# Nanobody designs against a glutamine amidotransferase type-2 domain-containing protein

The target is a glutamine amidotransferase type-2 domain-containing protein from Actinomycetes; the binder is a nanobody. Residues are numbered sequentially along each chain shown.

Target sequence: MCRLMAAVARSPRPLDDLFAEDLDPFVSLACEHSHGWGVASITRHGTVGFVKEPERADESAWFHGLMVDRTTDAALLHLRMASPQYPVVYGNTHPFGDRRTAFVHNGDFHPAGCLDDLIGAPLLATVEGETDSERYYLAVRRRIDDGVPPPKAIAETAAAIRARCTRFASLNCMLLTPEAVFAYTSHDPYGEVIGRRGAGYFSLSYRVDPDKVLVASAGWPQDPPRWSALPEGHVLEISRGGLAVTVHPF

Starting nanobody sequence: QVQLQESGGGLVQAGGSLRLSCTASGRIDSTYTYGWFRQAPGKDREFVAAINWSGSRIDNAGSVKGRFTISRDNAKNTVYLQMNSLKPEDTAVYYCAASASGFPFRPDYIDYWGQGTQVTVSS

In silico complex, binder last:
Amino acid sequence: MCRLMAAVARSPRPLDDLFAEDLDPFVSLACEHSHGWGVASITRHGTVGFVKEPERADESAWFHGLMVDRTTDAALLHLRMASPQYPVVYGNTHPFGDRRTAFVHNGDFHPAGCLDDLIGAPLLATVEGETDSERYYLAVRRRIDDGVPPPKAIAETAAAIRARCTRFASLNCMLLTPEAVFAYTSHDPYGEVIGRRGAGYFSLSYRVDPDKVLVASAGWPQDPPRWSALPEGHVLEISRGGLAVTVHPF
Amino acid sequence: QVQLQESGGGLVQAGGSLRLSCTASGRIDSTYTYGWFRQAPGKDREFVAAINWSGSRIDNAGSVKGRFTISRDNAKNTVYLQMNSLKPEDTAVYYCAASASGFPFRPDYIDYWGQGTQVTVSS
Repeated sequence: MCRLMAAVARSPRPLDDLFAEDLDPFVSLACEHSHGWGVASITRHGTVGFVKEPERADESAWFHGLMVDRTTDAALLHLRMASPQYPVVYGNTHPFGDRRTAFVHNGDFHPAGCLDDLIGAPLLATVEGETDSERYYLAVRRRIDDGVPPPKAIAETAAAIRARCTRFASLNCMLLTPEAVFAYTSHDPYGEVIGRRGAGYFSLSYRVDPDKVLVASAGWPQDPPRWSALPEGHVLEISRGGLAVTVHPF
Repeated sequence: QVQLQESGGGLVQAGGSLRLSCTASGRIDSTYTYGWFRQAPGKDREFVAAINWSGSRIDNAGSVKGRFTISRDNAKNTVYLQMNSLKPEDTAVYYCAASASGFPFRPDYIDYWGQGTQVTVSS
């Protein structure tokens, strides 16, 4: 299972300043989530860009250099723990995306192909890897391309997975667009992972500071008075520029 | 201002070799993916090869696989295309390109283009 973190700030800054005191505790999770790292951000052209490597983040000079050198007002981080059936390769590493979207997922669902008819042959032909997470992205992207607003696109795709899959651990995801960051939480409360790790393992929480908003997975110190839980089945939206925070019920 | 400067093009006989270079100037983010496209007269610009920053992912077009090798020297901000066993069909203007979005390396995802360098392969 993977770990997710995102931030949106009022003004651009280096990634290690954007995440500030939260960066090192989050990256310490790379000792367990060691199969890849990915960073999506808003470029100086206002498009979405991403960098990823199928390697351990805390041992990567490449990752550390990016944290110091990359300046942006909005970013997603992903630390990968690969499912046994999927190889540790670039094509299976998050994020998945294009110039307008970047998507990260924590969890799995089975079968990976349960959305294929909703994605459609043109987008399916663009797959870079093998994962269920990539197919989740492509289904969300298909709805966005069709004009569905991102919160609804995420929630409807997650509902389709739950209706079609034989099992899932978590559908937790984050999406970066030029306009906003979105985060969504949904997991199986009776799953094997919850039984082993505890009820809070798939929690997402967010923190509103004067000049930035963060949203993150559990598994590292988060001071409860400062962090608010994202309710199950809701989509958090954090707008760029204004930092408006909206929690969409579904 | 960011510029990509190609060099190394020219005229070569079939079966010969050329090495193209592309040097980035200005403030290109060092994490960009770089690659090459080519355009023959009357045809669309087509993908040739691409390499990410670390070299962990390299893609080649099928038509050049085994003959062309892409590499990069990050200390020099330079990307190379070694072209061996050249054929008349390889005649084109070769463009260096850079993308923040990595792969797939497609024309509509390219953030910066070079001005191009002519490669002509005579029979």

Every structure and every binding outcome below is a computational prediction; none comes from a laboratory measurement.

## Design 1: p.Asp108Glu

The starting nanobody is the current lead. The mutation is in CDR3, where the backbone of binder Asp108 hydrogen-bonds to target Arg99. Glu keeps the negative charge on a longer side chain.

The mutation is disfavored by the calculation, so Asp108 stays. Glu108 only grazes target Arg99. Nearby, binder Ala100 and Ser101 lose hydrogen bonds to target Phe50 and Val48, and binder Tyr109 leaves target Asp98. The extra length may disturb the loop, since the charge is unchanged.

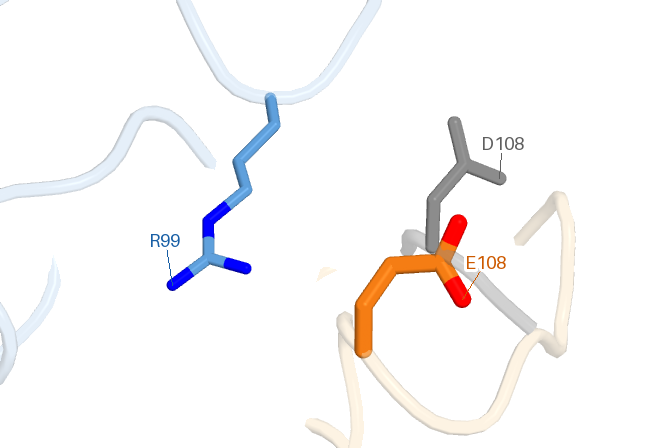
Close-up of p.Asp108Glu with target Arg99; the old side chain is gray, the new one orange and the target blue. In every panel, a dashed line is a polar contact in that particular model; the description keeps to bonds found in a majority of the models.

## Design 2: p.Trp53Tyr

Binder Trp53, in CDR2, lies against target Trp62. Tyr is a smaller aromatic residue that also carries a hydroxyl group.

This design is favored by the calculation and becomes the current lead, carrying Tyr53. The new ring rests on target Trp62 and Gly65, and the whole pose shifts. Binder Asn52 now meets target Trp62, while the backbones of binder Arg27 and Ala100 hydrogen-bond to target Arg44 and Arg70. In exchange, binder Ser54 and Ser56 let go of target Glu53, and binder Arg57 loses its salt bridge with target Glu128. Tyr preserves the aromatic contact, but the contacts do not show which of the other changes matters most.

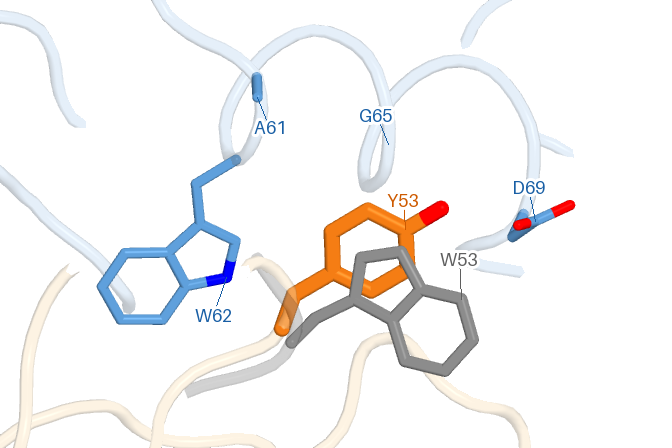
Close-up of p.Trp53Tyr, with the old binder laid onto the new pose, near target Ala61, Trp62, Gly65 and Asp69.

## Design 3: p.Ala100Asn

Binder Ala100 sits in CDR3, its backbone hydrogen-bonded to target Arg70. Asn adds a larger, polar side chain.

The calculation strongly disfavors the mutation, and Ala100 is kept. Asn100 touches target Thr43, hydrogen-bonds to target Arg70 and pairs backbone to backbone with target Phe50. The pose shifts again: binder Ser54, Ser56 and Arg57 recover their polar contacts with target Glu53 and Glu128, but binder Asn52 leaves target Trp62, Tyr53 leaves Gly65, and Ser101 loses its bond to the backbone of Phe50. A poorly accommodated polar group is one possible cause; the local contacts alone do not explain so large a drop.

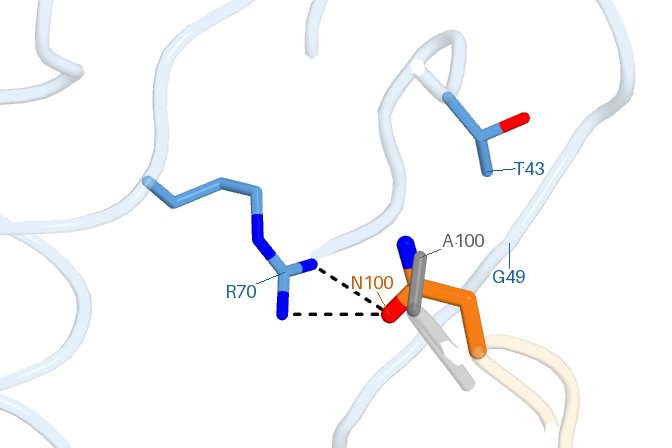
Close-up of p.Ala100Asn with target Thr43, Gly49 and Arg70.

## Design 4: p.Asp108Glu

The mutation from the first design returns, now alongside Tyr53. As before, the backbone of binder Asp108 hydrogen-bonds to target Arg99.

This time the calculation is indifferent, and the current lead keeps Asp108. Glu108 again merely brushes target Arg99, but no contacts are lost elsewhere. The unchanged charge may help explain the tolerance, and the effect of the extra length seems to depend on the surrounding pose.

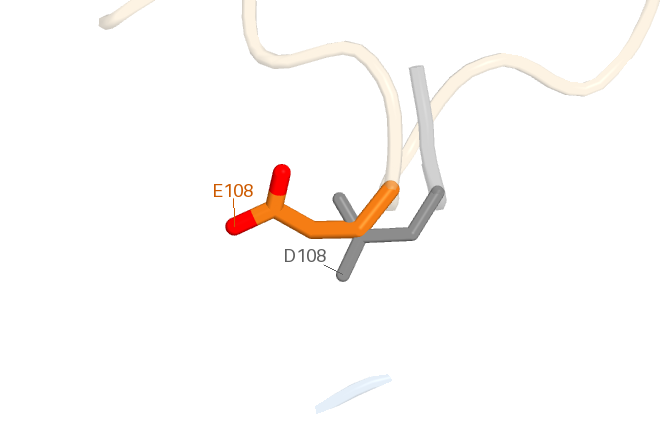
Close-up of p.Asp108Glu in the Tyr53 background; no target residue is close enough to be drawn.

## Design 5: p.Thr33Phe

Binder Thr33, in CDR1, makes only slight contact with target Trp62. Phe replaces a small polar side chain with a large aromatic one.

The result is strongly disfavored by the calculation, and Thr33 remains. Phe33 reaches target Val51, and binder Ser54 moves against target Trp62. However, binder Asn52 and Phe103 both leave Trp62, and Tyr53 leaves Gly65. The bulky ring probably crowds out neighbors that mattered more than the contact it gains.

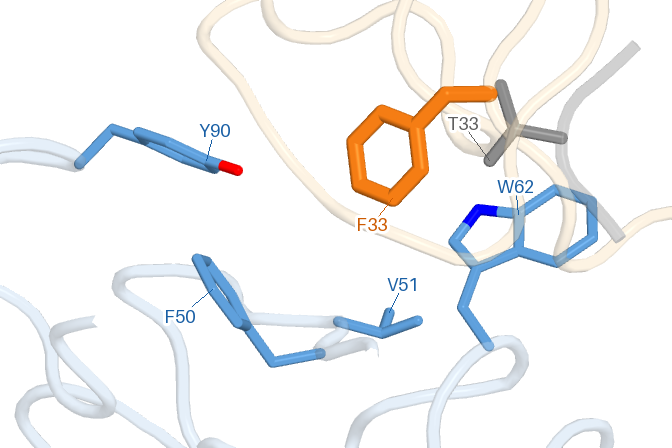
Close-up of p.Thr33Phe with target Phe50, Val51, Trp62 and Tyr90.

## Design 6: p.Ile110Tyr

Binder Ile110 is a CDR3 residue that lightly touches target Arg99. Tyr is larger, aromatic and more polar.

Again the calculation strongly disfavors the change, leaving Ile110 in the current lead. Tyr110 finds no lasting contact with the target. Losses appear at a distance: binder Arg27 gives up its backbone hydrogen bond to target Arg44, Tyr53 leaves Gly65, and Phe103 leaves Trp62. The larger side chain may disturb the binder itself, though the contacts do not show how.

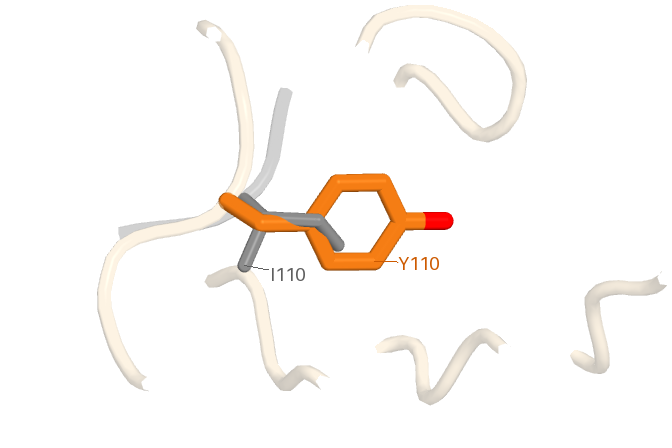
Close-up of p.Ile110Tyr; no target residue is close enough to be drawn.

## Design 7: p.Asp108Ser/p.Tyr109Leu

Two neighboring CDR3 residues change together. The backbones of binder Asp108 and Tyr109 both hydrogen-bond to target Arg99, and the Tyr109 side chain also lies against target Asp98 and Arg99. Ser is small and uncharged; Leu is greasy and has no ring.

The pair is favored by the calculation, so Ser108 and Leu109 join Tyr53 in the current lead. Ser108 hardly meets target Arg99, whereas Leu109 settles against target Phe50 and Asp98. Binder Arg57 gains contact with target Trp62, Phe103 with Tyr90, and Tyr112 a hydrogen bond to His45. A greasy side chain plausibly suits Phe50, but the two mutations' effects cannot be separated.

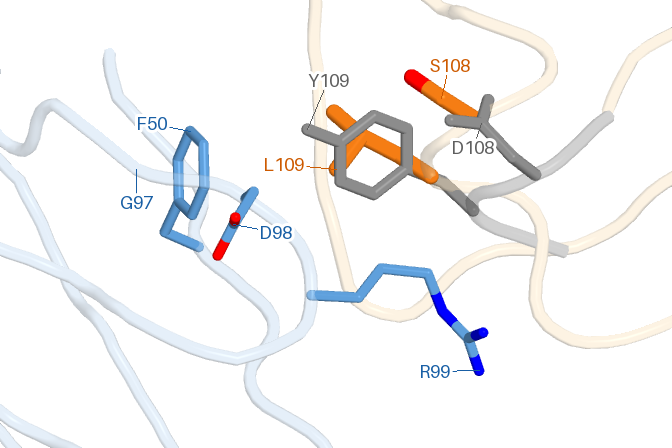
Close-up of p.Asp108Ser/p.Tyr109Leu with target Phe50, Gly97, Asp98 and Arg99.

## Design 8: p.Tyr53Trp

This mutation restores the starting residue in CDR2. In the current lead, binder Tyr53 rests on target Trp62 and Gly65.

The calculation sees essentially no difference, and Tyr53 stays. Trp53 touches the same two target residues. Both side chains are aromatic, which likely lets either one serve in this pose.

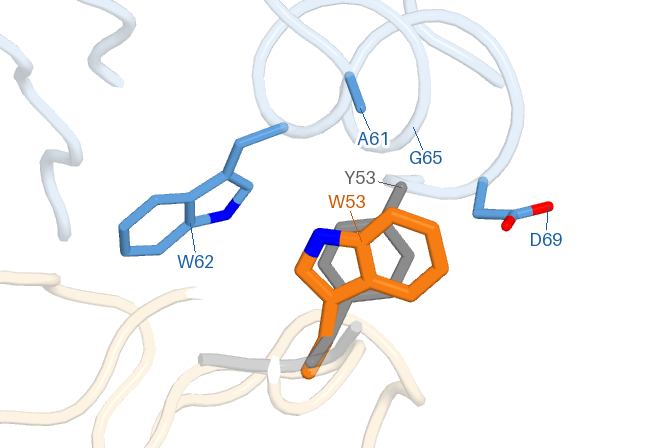
Close-up of p.Tyr53Trp with target Ala61, Trp62, Gly65 and Asp69.

## Design 9: p.Tyr53Trp/p.Ser54Thr

The same Trp is now joined by a change at its CDR2 neighbor. Binder Tyr53 contacts target Trp62 and Gly65; binder Ser54 has no lasting target contact. Thr adds a methyl group while keeping the hydroxyl.

The pair is neither favored nor disfavored by the calculation, and the current lead is unchanged. Trp53 keeps target Gly65 but not Trp62, and Thr54 remains without a partner. Thr closely resembles Ser, so a small effect at an uninvolved position is unsurprising.

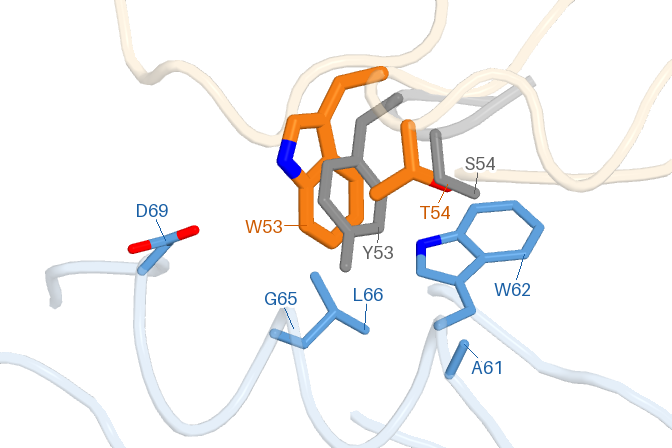
Close-up of p.Tyr53Trp/p.Ser54Thr with target Ala61, Trp62, Gly65, Leu66 and Asp69.

## Design 10: p.Asp29Glu/p.Arg106Thr

Binder Asp29, in CDR1, skims target Arg44, Asp69, Arg70 and Thr71. Binder Arg106, in CDR3, forms a salt bridge with target Glu128. Glu lengthens the first side chain without changing its charge; Thr removes the charge from the second.

Together they are strongly disfavored by the calculation, so Asp29 and Arg106 stay. Glu29 gains a salt bridge with target Arg70, but Thr106 has no lasting contact, and the pose shifts. An uncharged Thr cannot replace the salt bridge to Glu128, a likely part of the cost, although neither mutation was isolated.

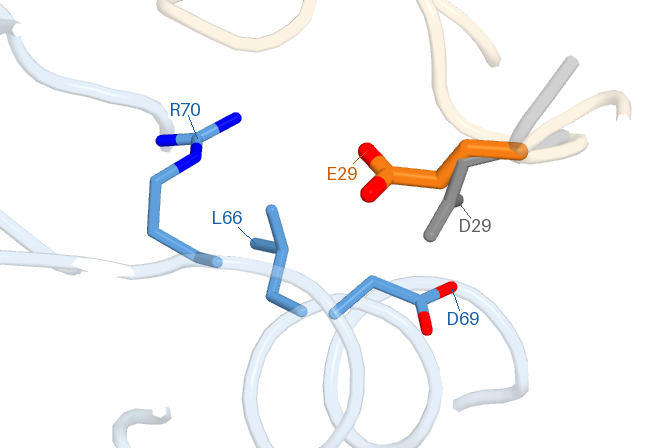
Close-up of p.Asp29Glu, with the old binder laid onto the new pose, near target Leu66, Asp69 and Arg70.

## Design 11: p.Tyr53Trp/p.Ala100Pro

Binder Tyr53 again starts on target Trp62 and Gly65, while the CDR3 backbone at Ala100 hydrogen-bonds to target Arg70. Pro is larger than Ala, nonpolar and rigid.

The calculation rates this design level with the current lead, which keeps Tyr53 and Ala100. Trp53 holds both of its target contacts. Pro100 retains the backbone bond to Arg70 and adds contact with target Thr43 and Gly49, while binder Asp111 gains a hydrogen bond to Thr47. The preserved backbone bond may help explain why Pro is tolerated here.

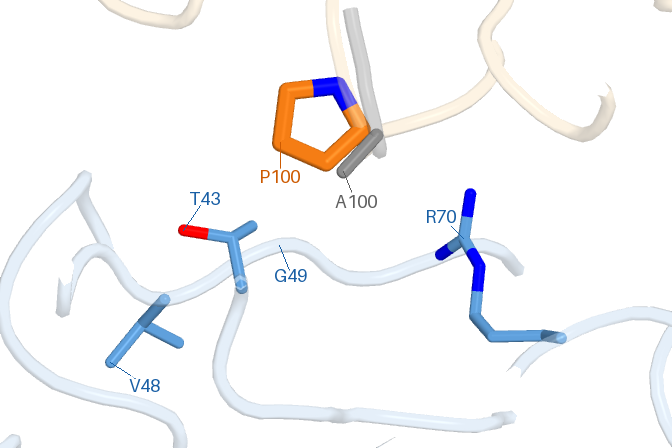
Close-up of p.Ala100Pro with target Thr43, Val48, Gly49 and Arg70.

## Design 12: p.Thr33Pro/p.Arg106Pro

Two prolines enter, one in CDR1 and one in CDR3. Binder Thr33 lightly touches target Trp62; binder Arg106 holds its salt bridge with target Glu128.

The pair is strongly disfavored by the calculation, and both original residues stay. The model does not place this complex reliably, so its new contacts cannot be interpreted. Pro has no charge with which to replace Arg106's salt bridge, but the share due to each mutation is unknown.

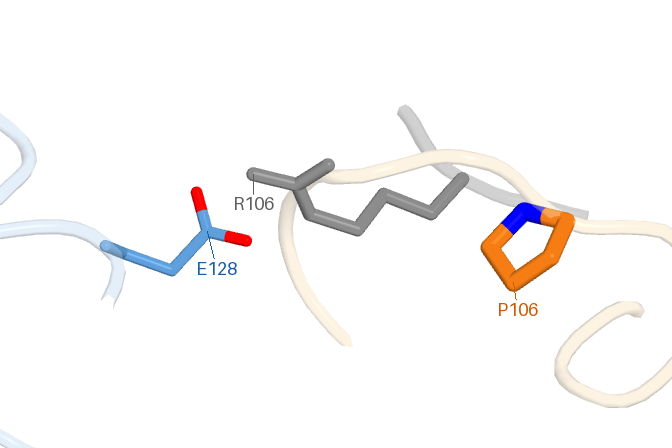
Close-up of p.Arg106Pro with target Glu128.

## Design 13: p.Tyr53Leu/p.Gly102Phe

Binder Tyr53 contacts target Trp62 and Gly65 from CDR2. In CDR3, binder Gly102 pairs backbone to backbone with target Phe50. Leu removes the aromatic ring at 53; Phe introduces one at 102.

The calculation strongly disfavors the combination, leaving Tyr53 and Gly102 in place. Leu53 still meets target Trp62 but loses Gly65, and Phe102 keeps the backbone pairing. Elsewhere, binder Arg57 loses its salt bridge with target Glu53, and Phe103 leaves Trp62. Losing one ring and adding bulk at a glycine could each contribute; the design does not separate them.

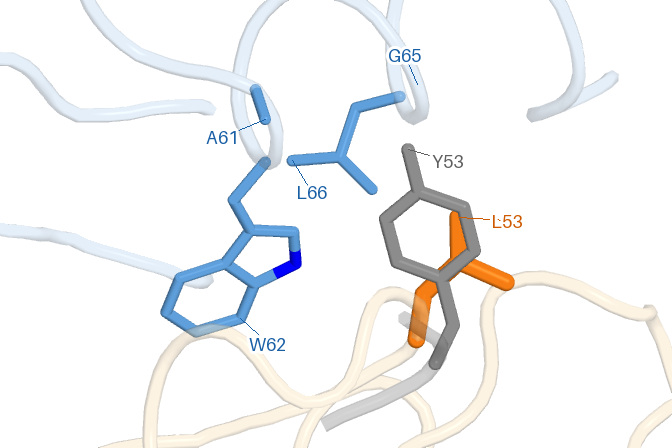
Close-up of p.Tyr53Leu with target Ala61, Trp62, Gly65 and Leu66.

## Design 14: p.Ser108Arg/p.Tyr112His

Both mutations are in CDR3. Binder Ser108 just reaches target Arg99, while binder Tyr112 lies against target His45 and hydrogen-bonds to it. Arg brings length and positive charge; His is a smaller aromatic residue.

The pair is favored by the calculation, and Arg108 and His112 enter the current lead beside Tyr53 and Leu109. Arg108 forms a salt bridge with target Glu128 and hydrogen-bonds to the backbone of Gly97. His112 retains only a glancing contact with His45. The opposite charges of Arg108 and Glu128 offer a plausible reason for the gain, but this design alone cannot assign it.

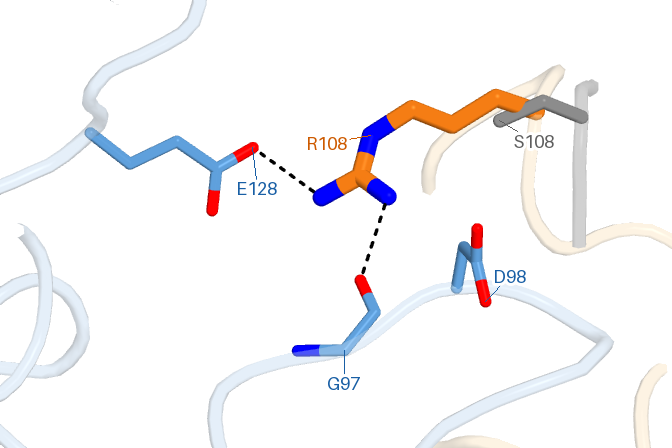
Close-up of p.Ser108Arg with target Gly97, Asp98 and Glu128.

## Design 15: p.Arg108Asp

A single mutation returns position 108 to its starting residue. Binder Arg108 currently bridges to target Glu128 and hydrogen-bonds to the backbone of Gly97; Asp is shorter and negatively charged.

It is strongly disfavored by the calculation, and Arg108 stays. Asp108 only skims target Arg99, and binder Arg57 loses contact with target Trp62 and its hydrogen bond to Tyr90. A negative side chain cannot replace Arg's salt bridge to the negative Glu128, which probably accounts for part of the drop.

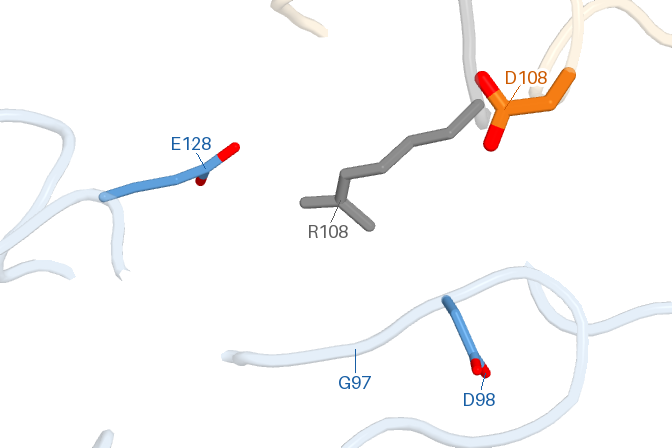
Close-up of p.Arg108Asp with target Gly97, Asp98 and Glu128.

## The best design

The overall best is design 14, which carries Tyr53, Arg108, Leu109 and His112. The calculation favors it by a large margin over the starting nanobody, and its interface is predicted with confidence.

Final nanobody sequence: QVQLQESGGGLVQAGGSLRLSCTASGRIDSTYTYGWFRQAPGKDREFVAAINYSGSRIDNAGSVKGRFTISRDNAKNTVYLQMNSLKPEDTAVYYCAASASGFPFRPRLIDHWGQGTQVTVSS

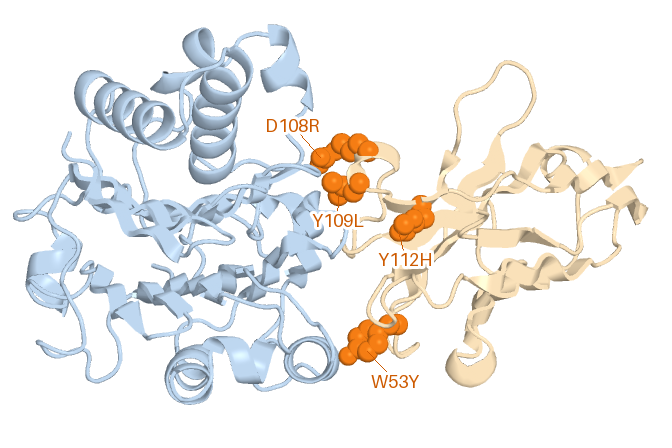
The whole final complex, with the target pale blue, the binder pale orange and the side chains that differ from the start shown as orange spheres.

## What this target wants from a binder

The predictions favor an aromatic side chain at binder position 53, against target Trp62 and Gly65. Tyr beat Trp in the starting background, but the two were equivalent later; Leu appeared only in a losing pair.

They also favor positive charge facing target Glu128. Arg108 has the clearest support, because replacing it alone with Asp was costly. Arg106 makes a similar salt bridge, and both designs that removed it fared much worse, though each carried a second mutation. Leu109 suits the surface around target Phe50 and Asp98, but it was tested only together with Ser108. The benefit of His112 is likewise unproven.

Around these positions, CDR3 relies on its backbone. Binder Ala100 and Gly102 hydrogen-bond through theirs to target Arg70 and Phe50. At position 100, Ala is favored over Asn, while Pro was tolerated alongside Trp53. Gly102 is best left alone on present evidence, since Phe was tried only with Leu53.

The predictions advise against Phe at position 33 and Tyr at position 110: neither original residue touches the target much, yet both substitutions were costly. A new contact is therefore not enough if it disturbs the contacts around it.